Student: A bulky tryptophan stands out on the strands of this site, on a YlxP-like protein from Actinomycetes. The binder is a nanobody, numbered sequentially along its chain.

Target: MTGPTGRGRVHRDMWIGWIEFDYLLGDVHSLKQKRSVTKPLLAEIRRKFAVSAAEVDHLDLHRRAAIGVTAVSPDRAHLTELLDTVERFGADRPDIQLVATRRRQISSYDID

Starting nanobody: QVQLQESGGGLVQAGGSLRLSCVASGRVSRMFVMVWFRQAPGKERKFVAAINAGVTVYAESVKGRFTISRDNAKNTVHLQMNSLKPEDTAVYYCHSLAGSPGSQYWGKGTQVTVSS

Modelled complex:
Amino acid sequence: MTGPTGRGRVHRDMWIGWIEFDYLLGDVHSLKQKRSVTKPLLAEIRRKFAVSAAEVDHLDLHRRAAIGVTAVSPDRAHLTELLDTVERFGADRPDIQLVATRRRQISSYDID
Amino acid sequence: QVQLQESGGGLVQAGGSLRLSCVASGRVSRMFVMVWFRQAPGKERKFVAAINAGVTVYAESVKGRFTISRDNAKNTVHLQMNSLKPEDTAVYYCHSLAGSPGSQYWGKGTQVTVSS
């Protein structure tokens, strides 16, 4: 980042983005039953998009799951479009309730 | 908490090859992106390569010479460095960006020295 006197922005070779979806699973009574909902969702995300995905929070709760998704790209705009698409996919789930979404996007210069 | 440990650095003549490894231990189930950075003496730390879900990204200066790969079963990331040049001399650091809550982890680094 340059000061108030002006500047150029140095292009970066790598961009990282992630999204966390916080879901309520409704009528789920065991961790085994939870996995029957979360595992197909994770597999579908990984199949449809070039991203990593995992359950990242609420692991011991039967009726709640936080699903994290991470992507990299050399192109900022491509990453933004990918994350927009993943976010819409995660929100358009008629069988589970999305209660919150968190999303971030940074470049290799922001890693410190 | 995740610990990252690099290995495979050393002294090599220009044109030679080295293979770096980074082993992750601890609560590794939350690691999503693995990145190599390098820092030459007196210079800023610079991005080298990243891997996530089979997608690889390389700095232009290493493209075609370096290859990043990942063995998820062993929680290990590798950097194959071919056609090494003196300007590749640096300490190479392994870095991981875990997903939410966005924790960052760094290894201690491994020295690579390329002599002319």

Where does it sit?

Tutor: Against the strands carrying that tryptophan, Trp18, and the nearby loops. The binder's CDR1 and CDR2 cover target Ser52, Thr70 and Val72, while its framework reaches Met14 and Ile111. All structures and binding outcomes here are computed from models, not measured.

Student: What does A98G do in CDR3?

Tutor: It brings a predicted gain. Ala98 has no stable contact, whereas the Gly98 backbone hydrogen-bonds to target Trp18 and Thr70. Losing the methyl group probably lets the loop bend or approach more closely. This becomes the best design so far.

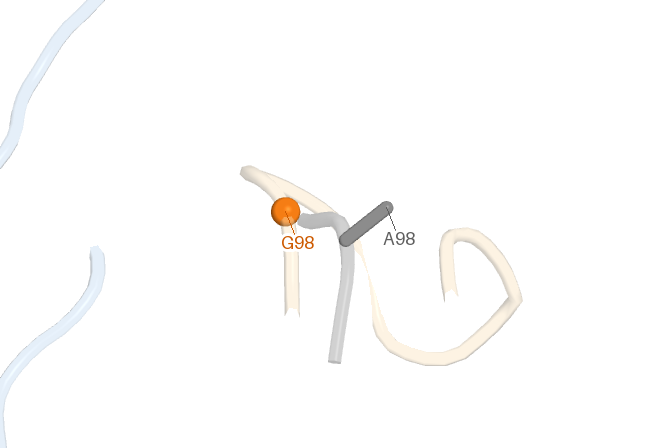
A98G, with no target residue near enough to draw; close-ups show old side chains gray, new ones orange and target residues blue. Throughout, dashed lines are the polar contacts of just the one model drawn; a bond that most other predictions lack is treated as absent in the text.

Student: And G98S at the same position?

Tutor: That is a predicted loss. Both backbone hydrogen bonds disappear, and binder Phe32 leaves target Ser52, Ala53 and Ala54. Even a small side chain seems to disturb the fit.

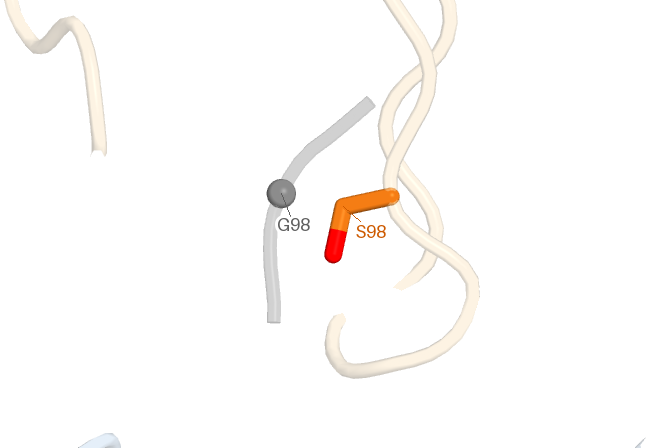
G98S, with no target residue close enough to show.

Student: What about Y58Q/G98A?

Tutor: A loss is predicted. In CDR2, Tyr58 only grazes target Asp13, and glutamine makes no lasting contact. Restoring Ala98 removes the bonds to Trp18 and Thr70, which could suffice as an explanation, though Y58Q may contribute.

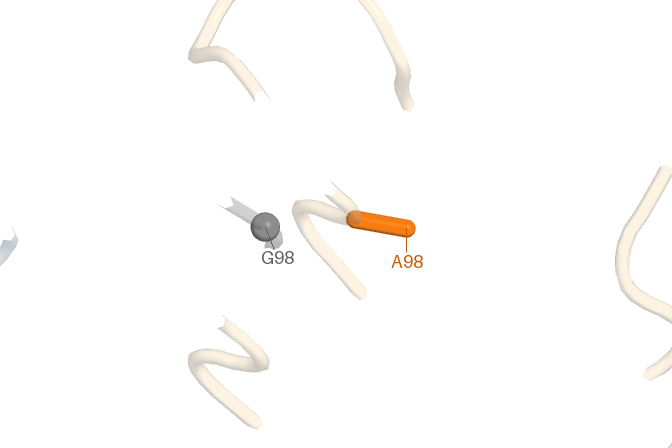
G98A, with no target residue within drawing range.

Student: How does R30S fare in CDR1?

Tutor: The prediction is essentially unchanged. Neither arginine nor serine engages the target steadily, so the charge seems dispensable. Arg30 stays.

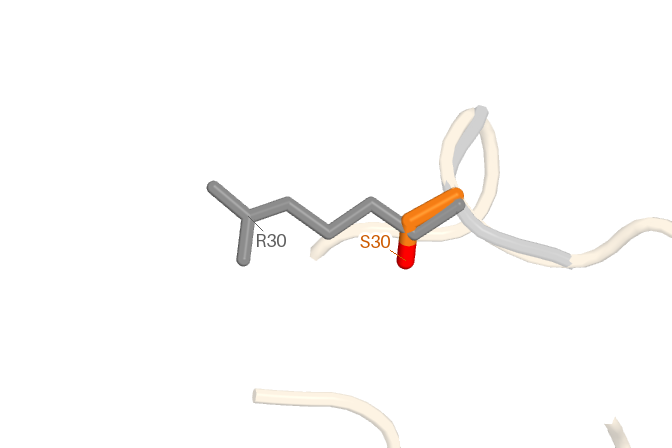
R30S, with no target residue nearby to draw.

Student: And V28T/M31I, in the same loop?

Tutor: Together they give a predicted gain. Neither position holds a stable target contact before or after, so contacts don't explain it, and neither substitution can be credited alone. Both join Gly98 in the best design so far.

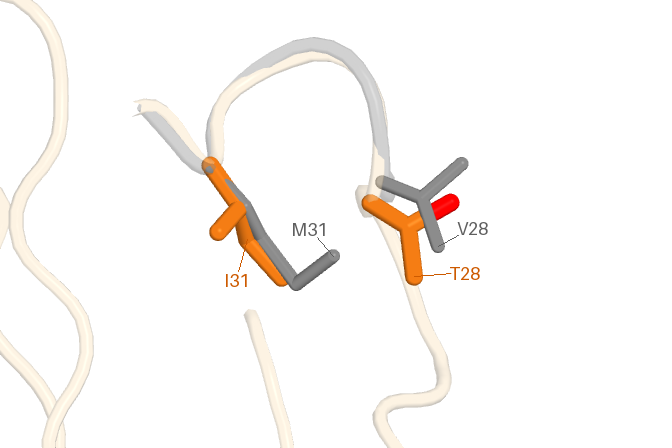
V28T/M31I, with no target residue close enough to appear.

Student: What happens with V55P/V57L in CDR2?

Tutor: The pair produces a predicted loss. Pro55 gives up valine's packing against target Val72. Leu57 reaches that residue and keeps Met14, Ser73 and Pro74, but binder Asn52 loses its hydrogen bond to target Ser52. Either substitution might unsettle the loop.

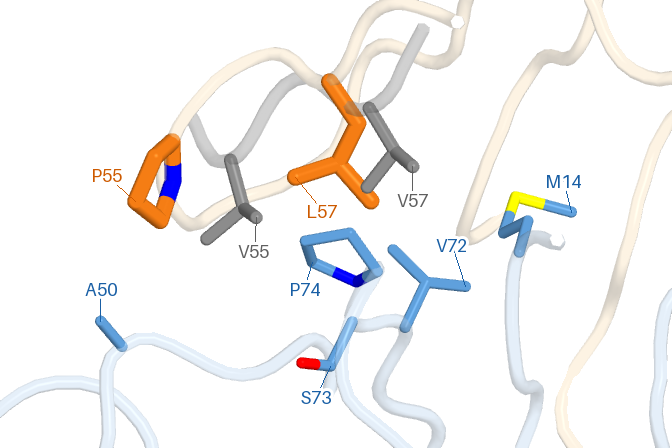
V55P/V57L beside target Met14, Val72, Ser73 and Pro74.

Student: Back in CDR3, what about G99P?

Tutor: Predicted binding holds level. Gly99 skims target Trp18, Val56 and the strand from Gly68 to Thr70, while proline rests against Val56. The ring is tolerated without clear benefit, so glycine stays.

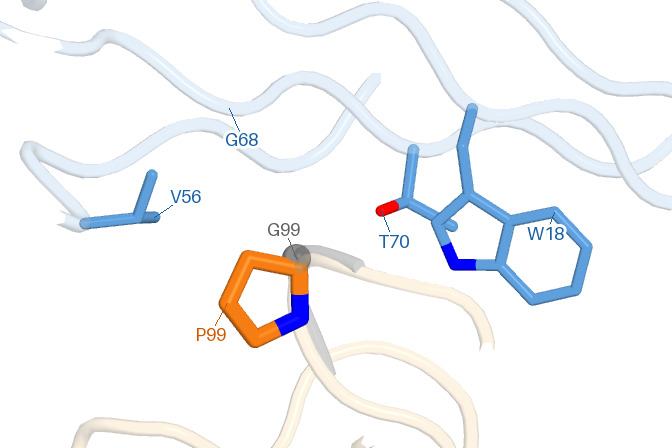
G99P near target Trp18, Val56, Gly68 and Thr70.

Student: And its neighbor, with S100T?

Tutor: Again, little changes in the prediction. Ser100 brushes target Trp18 and Glu20. Threonine adds a backbone hydrogen bond to Trp18 and packs against Val56, but extra contacts need not improve a design, and it is not kept.

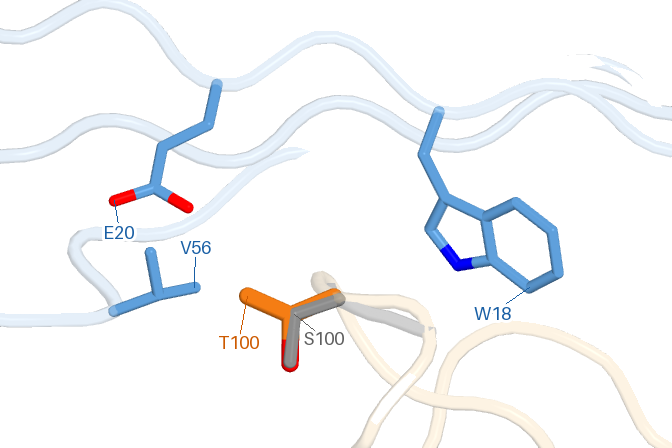
S100T with target Trp18, Glu20 and Val56.

Student: What does S100P do?

Tutor: Here there is a predicted loss. Proline lies against target Trp18, but binder Gly98 loses its bond to Thr70. The ring may constrain the backbone at this position in a way serine and threonine do not.

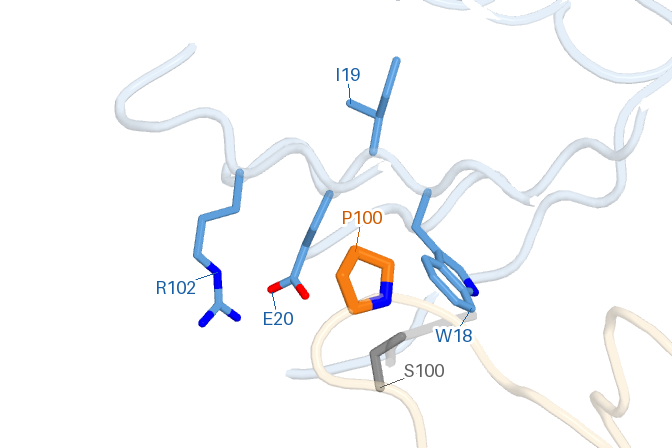
S100P with target Trp18, Ile19, Glu20 and Arg102.

Student: How about F32T in CDR1?

Tutor: It comes out as a predicted loss. Phe32 spans target Ser52, Ala53, Ala54 and Thr70, small residues suited to a broad ring. Threonine reaches only Ser52 and Thr70, and the bond from binder Gly98 to Thr70 also goes.

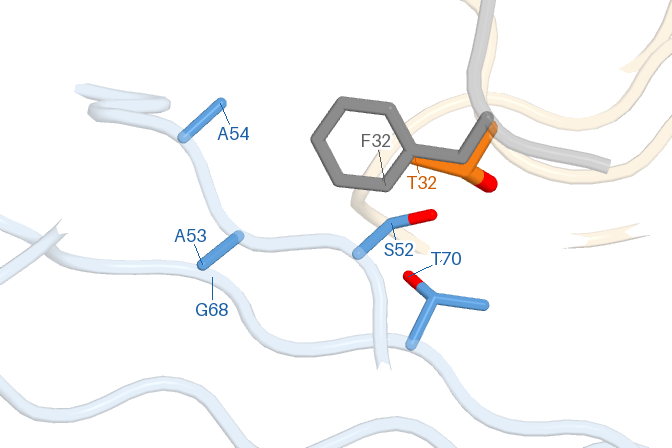
F32T against target Ser52, Ala53, Ala54 and Thr70.

Student: And F32M/G98P?

Tutor: Another predicted loss, with a shifted pose. Met32 holds none of the ring's contacts, and Pro98, which has no backbone NH, makes neither of glycine's bonds. Binder Ile31 moves onto target Ser52, Ala53 and Ala54, apparently without compensating. The two substitutions' effects cannot be separated.

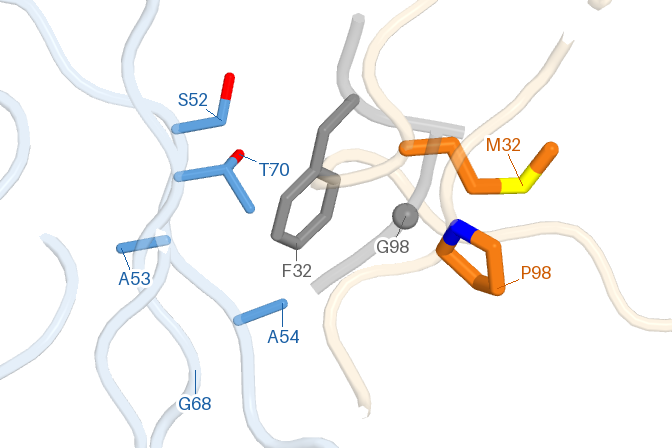
F32M/G98P near target Ser52, Ala53, Ala54 and Thr70.

Student: What about V35E/P101Y?

Tutor: The predicted loss is large, and no reliable pose emerges. In the best design so far, Val35 in CDR1 touches target Met14, and Pro101 in CDR3 meets Trp18 and Arg104. Burying a charge against methionine is plausibly costly, though the tyrosine may share responsibility.

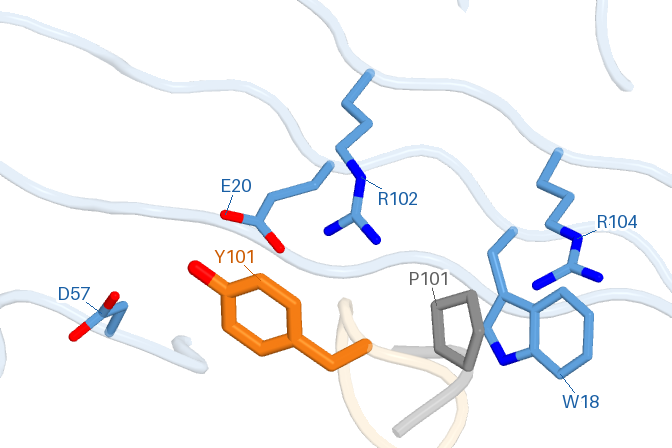
P101Y, overlaid on the earlier pose, near target Trp18, Glu20 and Arg104.

Student: How does F32L compare?

Tutor: It gives a predicted loss. Leucine keeps target Ser52, Ala53 and Thr70 and adds a backbone bond to Ser52, but misses Ala54. Binder Val55 also leaves target Val72. Hydrophobicity alone seems insufficient, and the ring's breadth probably matters.

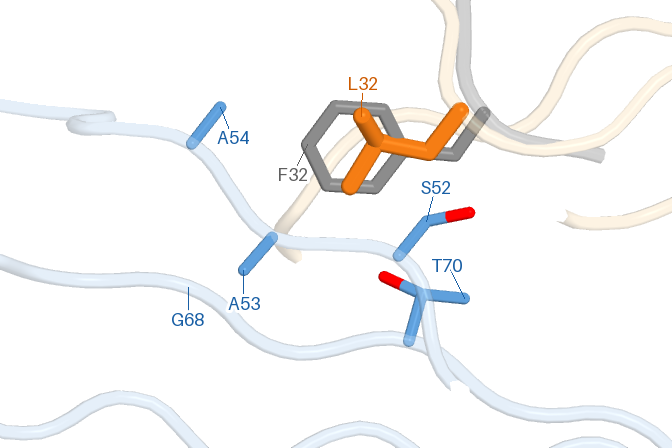
F32L beside target Ser52, Ala53, Ala54 and Thr70.

Student: And V57Y/G99N?

Tutor: A large loss is predicted, with no trustworthy placement of the binder. Tyrosine may crowd the space Val57 fills among target Met14, Ser73 and Pro74. Asparagine could also disturb CDR3, so the cause stays uncertain.

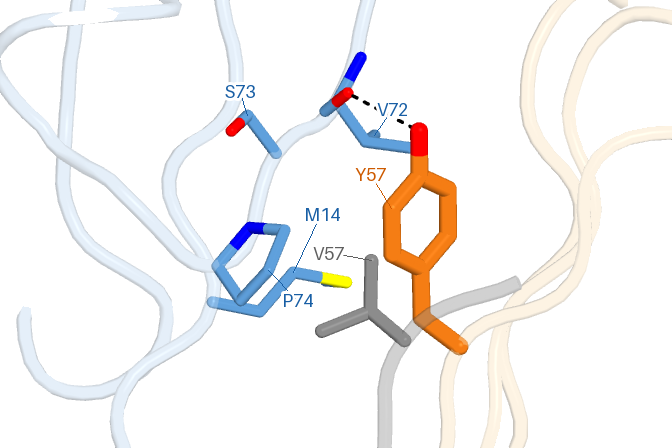
V57Y with target Met14, Val72, Ser73 and Pro74.

Student: What does P101F do?

Tutor: It makes no appreciable difference to the prediction. Phenylalanine keeps proline's contacts with target Trp18 and Arg104 and adds Ile106. There seems to be room for an aromatic ring, but Pro101 stays.

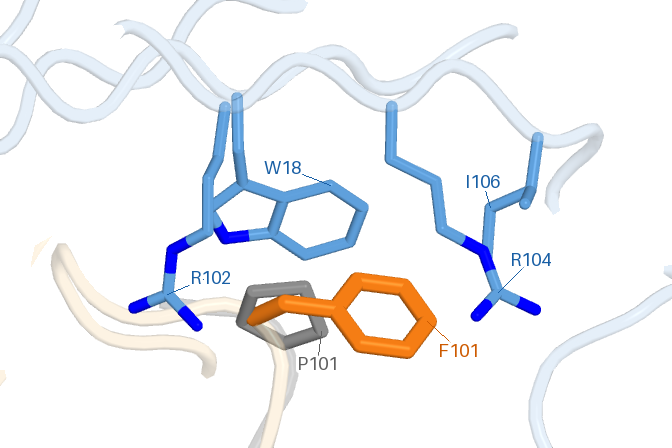
P101F beside target Trp18, Arg102, Arg104 and Ile106.

Student: And V57S?

Tutor: This single substitution causes a large predicted loss, leaving the pose unresolved. Small, polar serine probably cannot replace valine's nonpolar packing against target Met14, Ser73 and Pro74.

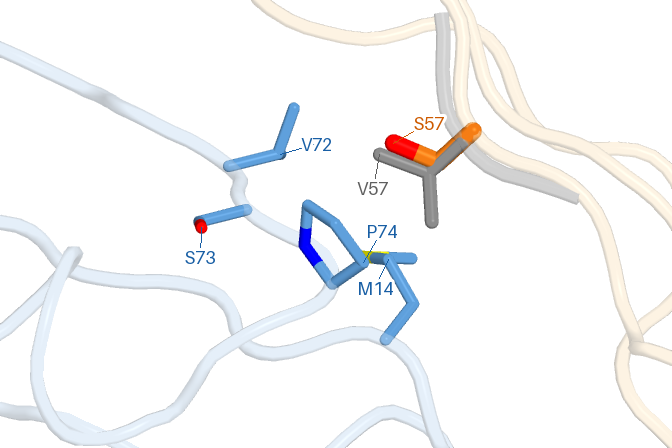
V57S, placed on the earlier pose, with target Met14, Val72, Ser73 and Pro74.

Student: What about N52L/P101F?

Tutor: That variant shows a large predicted loss and no dependable pose. The binder's Asn52, in CDR2, hydrogen-bonds to target Ser52 and the Thr70 backbone while touching Val72. Leucine's side chain cannot form such bonds. Since P101F alone is neutral, N52L is the likely cause.

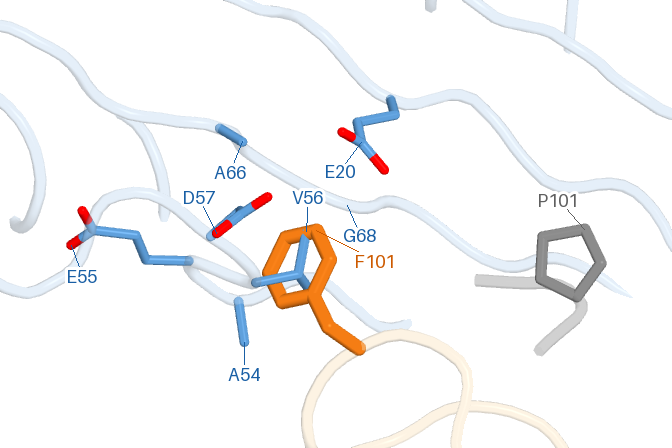
P101F, superimposed on the earlier pose, with target residues including Glu20, Val56 and Asp57.

Student: Which design is best overall?

Tutor: The one carrying V28T/M31I/A98G, with a large predicted gain over the start and a confidently modelled interface.

Final nanobody: QVQLQESGGGLVQAGGSLRLSCVASGRTSRIFVMVWFRQAPGKERKFVAAINAGVTVYAESVKGRFTISRDNAKNTVHLQMNSLKPEDTAVYYCHSLGGSPGSQYWGKGTQVTVSS

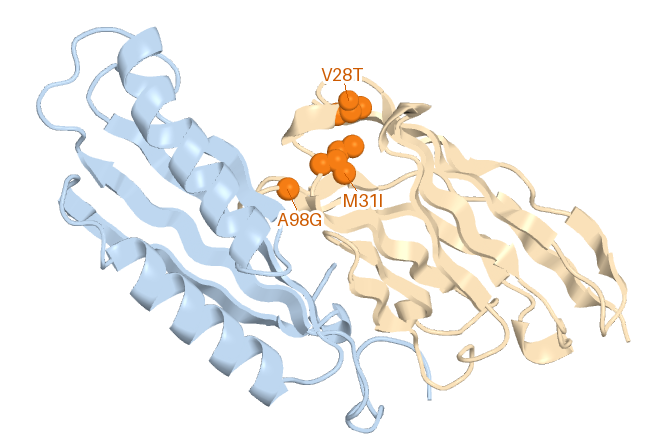
The final complex, with the target pale blue, the binder pale orange and side chains that differ from the start as orange spheres.

Student: So what does this target want from a binder?

Tutor: The predictions favor glycine at binder position 98, with its backbone bonded to target Trp18 and Thr70, and a broad aromatic ring at 32 over target Ser52 to Ala54. They also favor asparagine's hydrogen bonds at 52 and a compact hydrophobic side chain at 57 beside target Met14 and Pro74. Binder Val35 and Phe47 also cover Met14, while Phe37, His95, Leu97 and Trp106 surround target Ile111, though none of these is varied alone. Thr28 and Ile31 are favored as a pair, and positions 30, 99 and 101 allow some change.

The predictions argue against adding a side chain at 98, shrinking Phe32, or placing serine at 57 or proline at 100. With less certainty, they also disfavor leucine at 52, tyrosine at 57 and a charge at 35.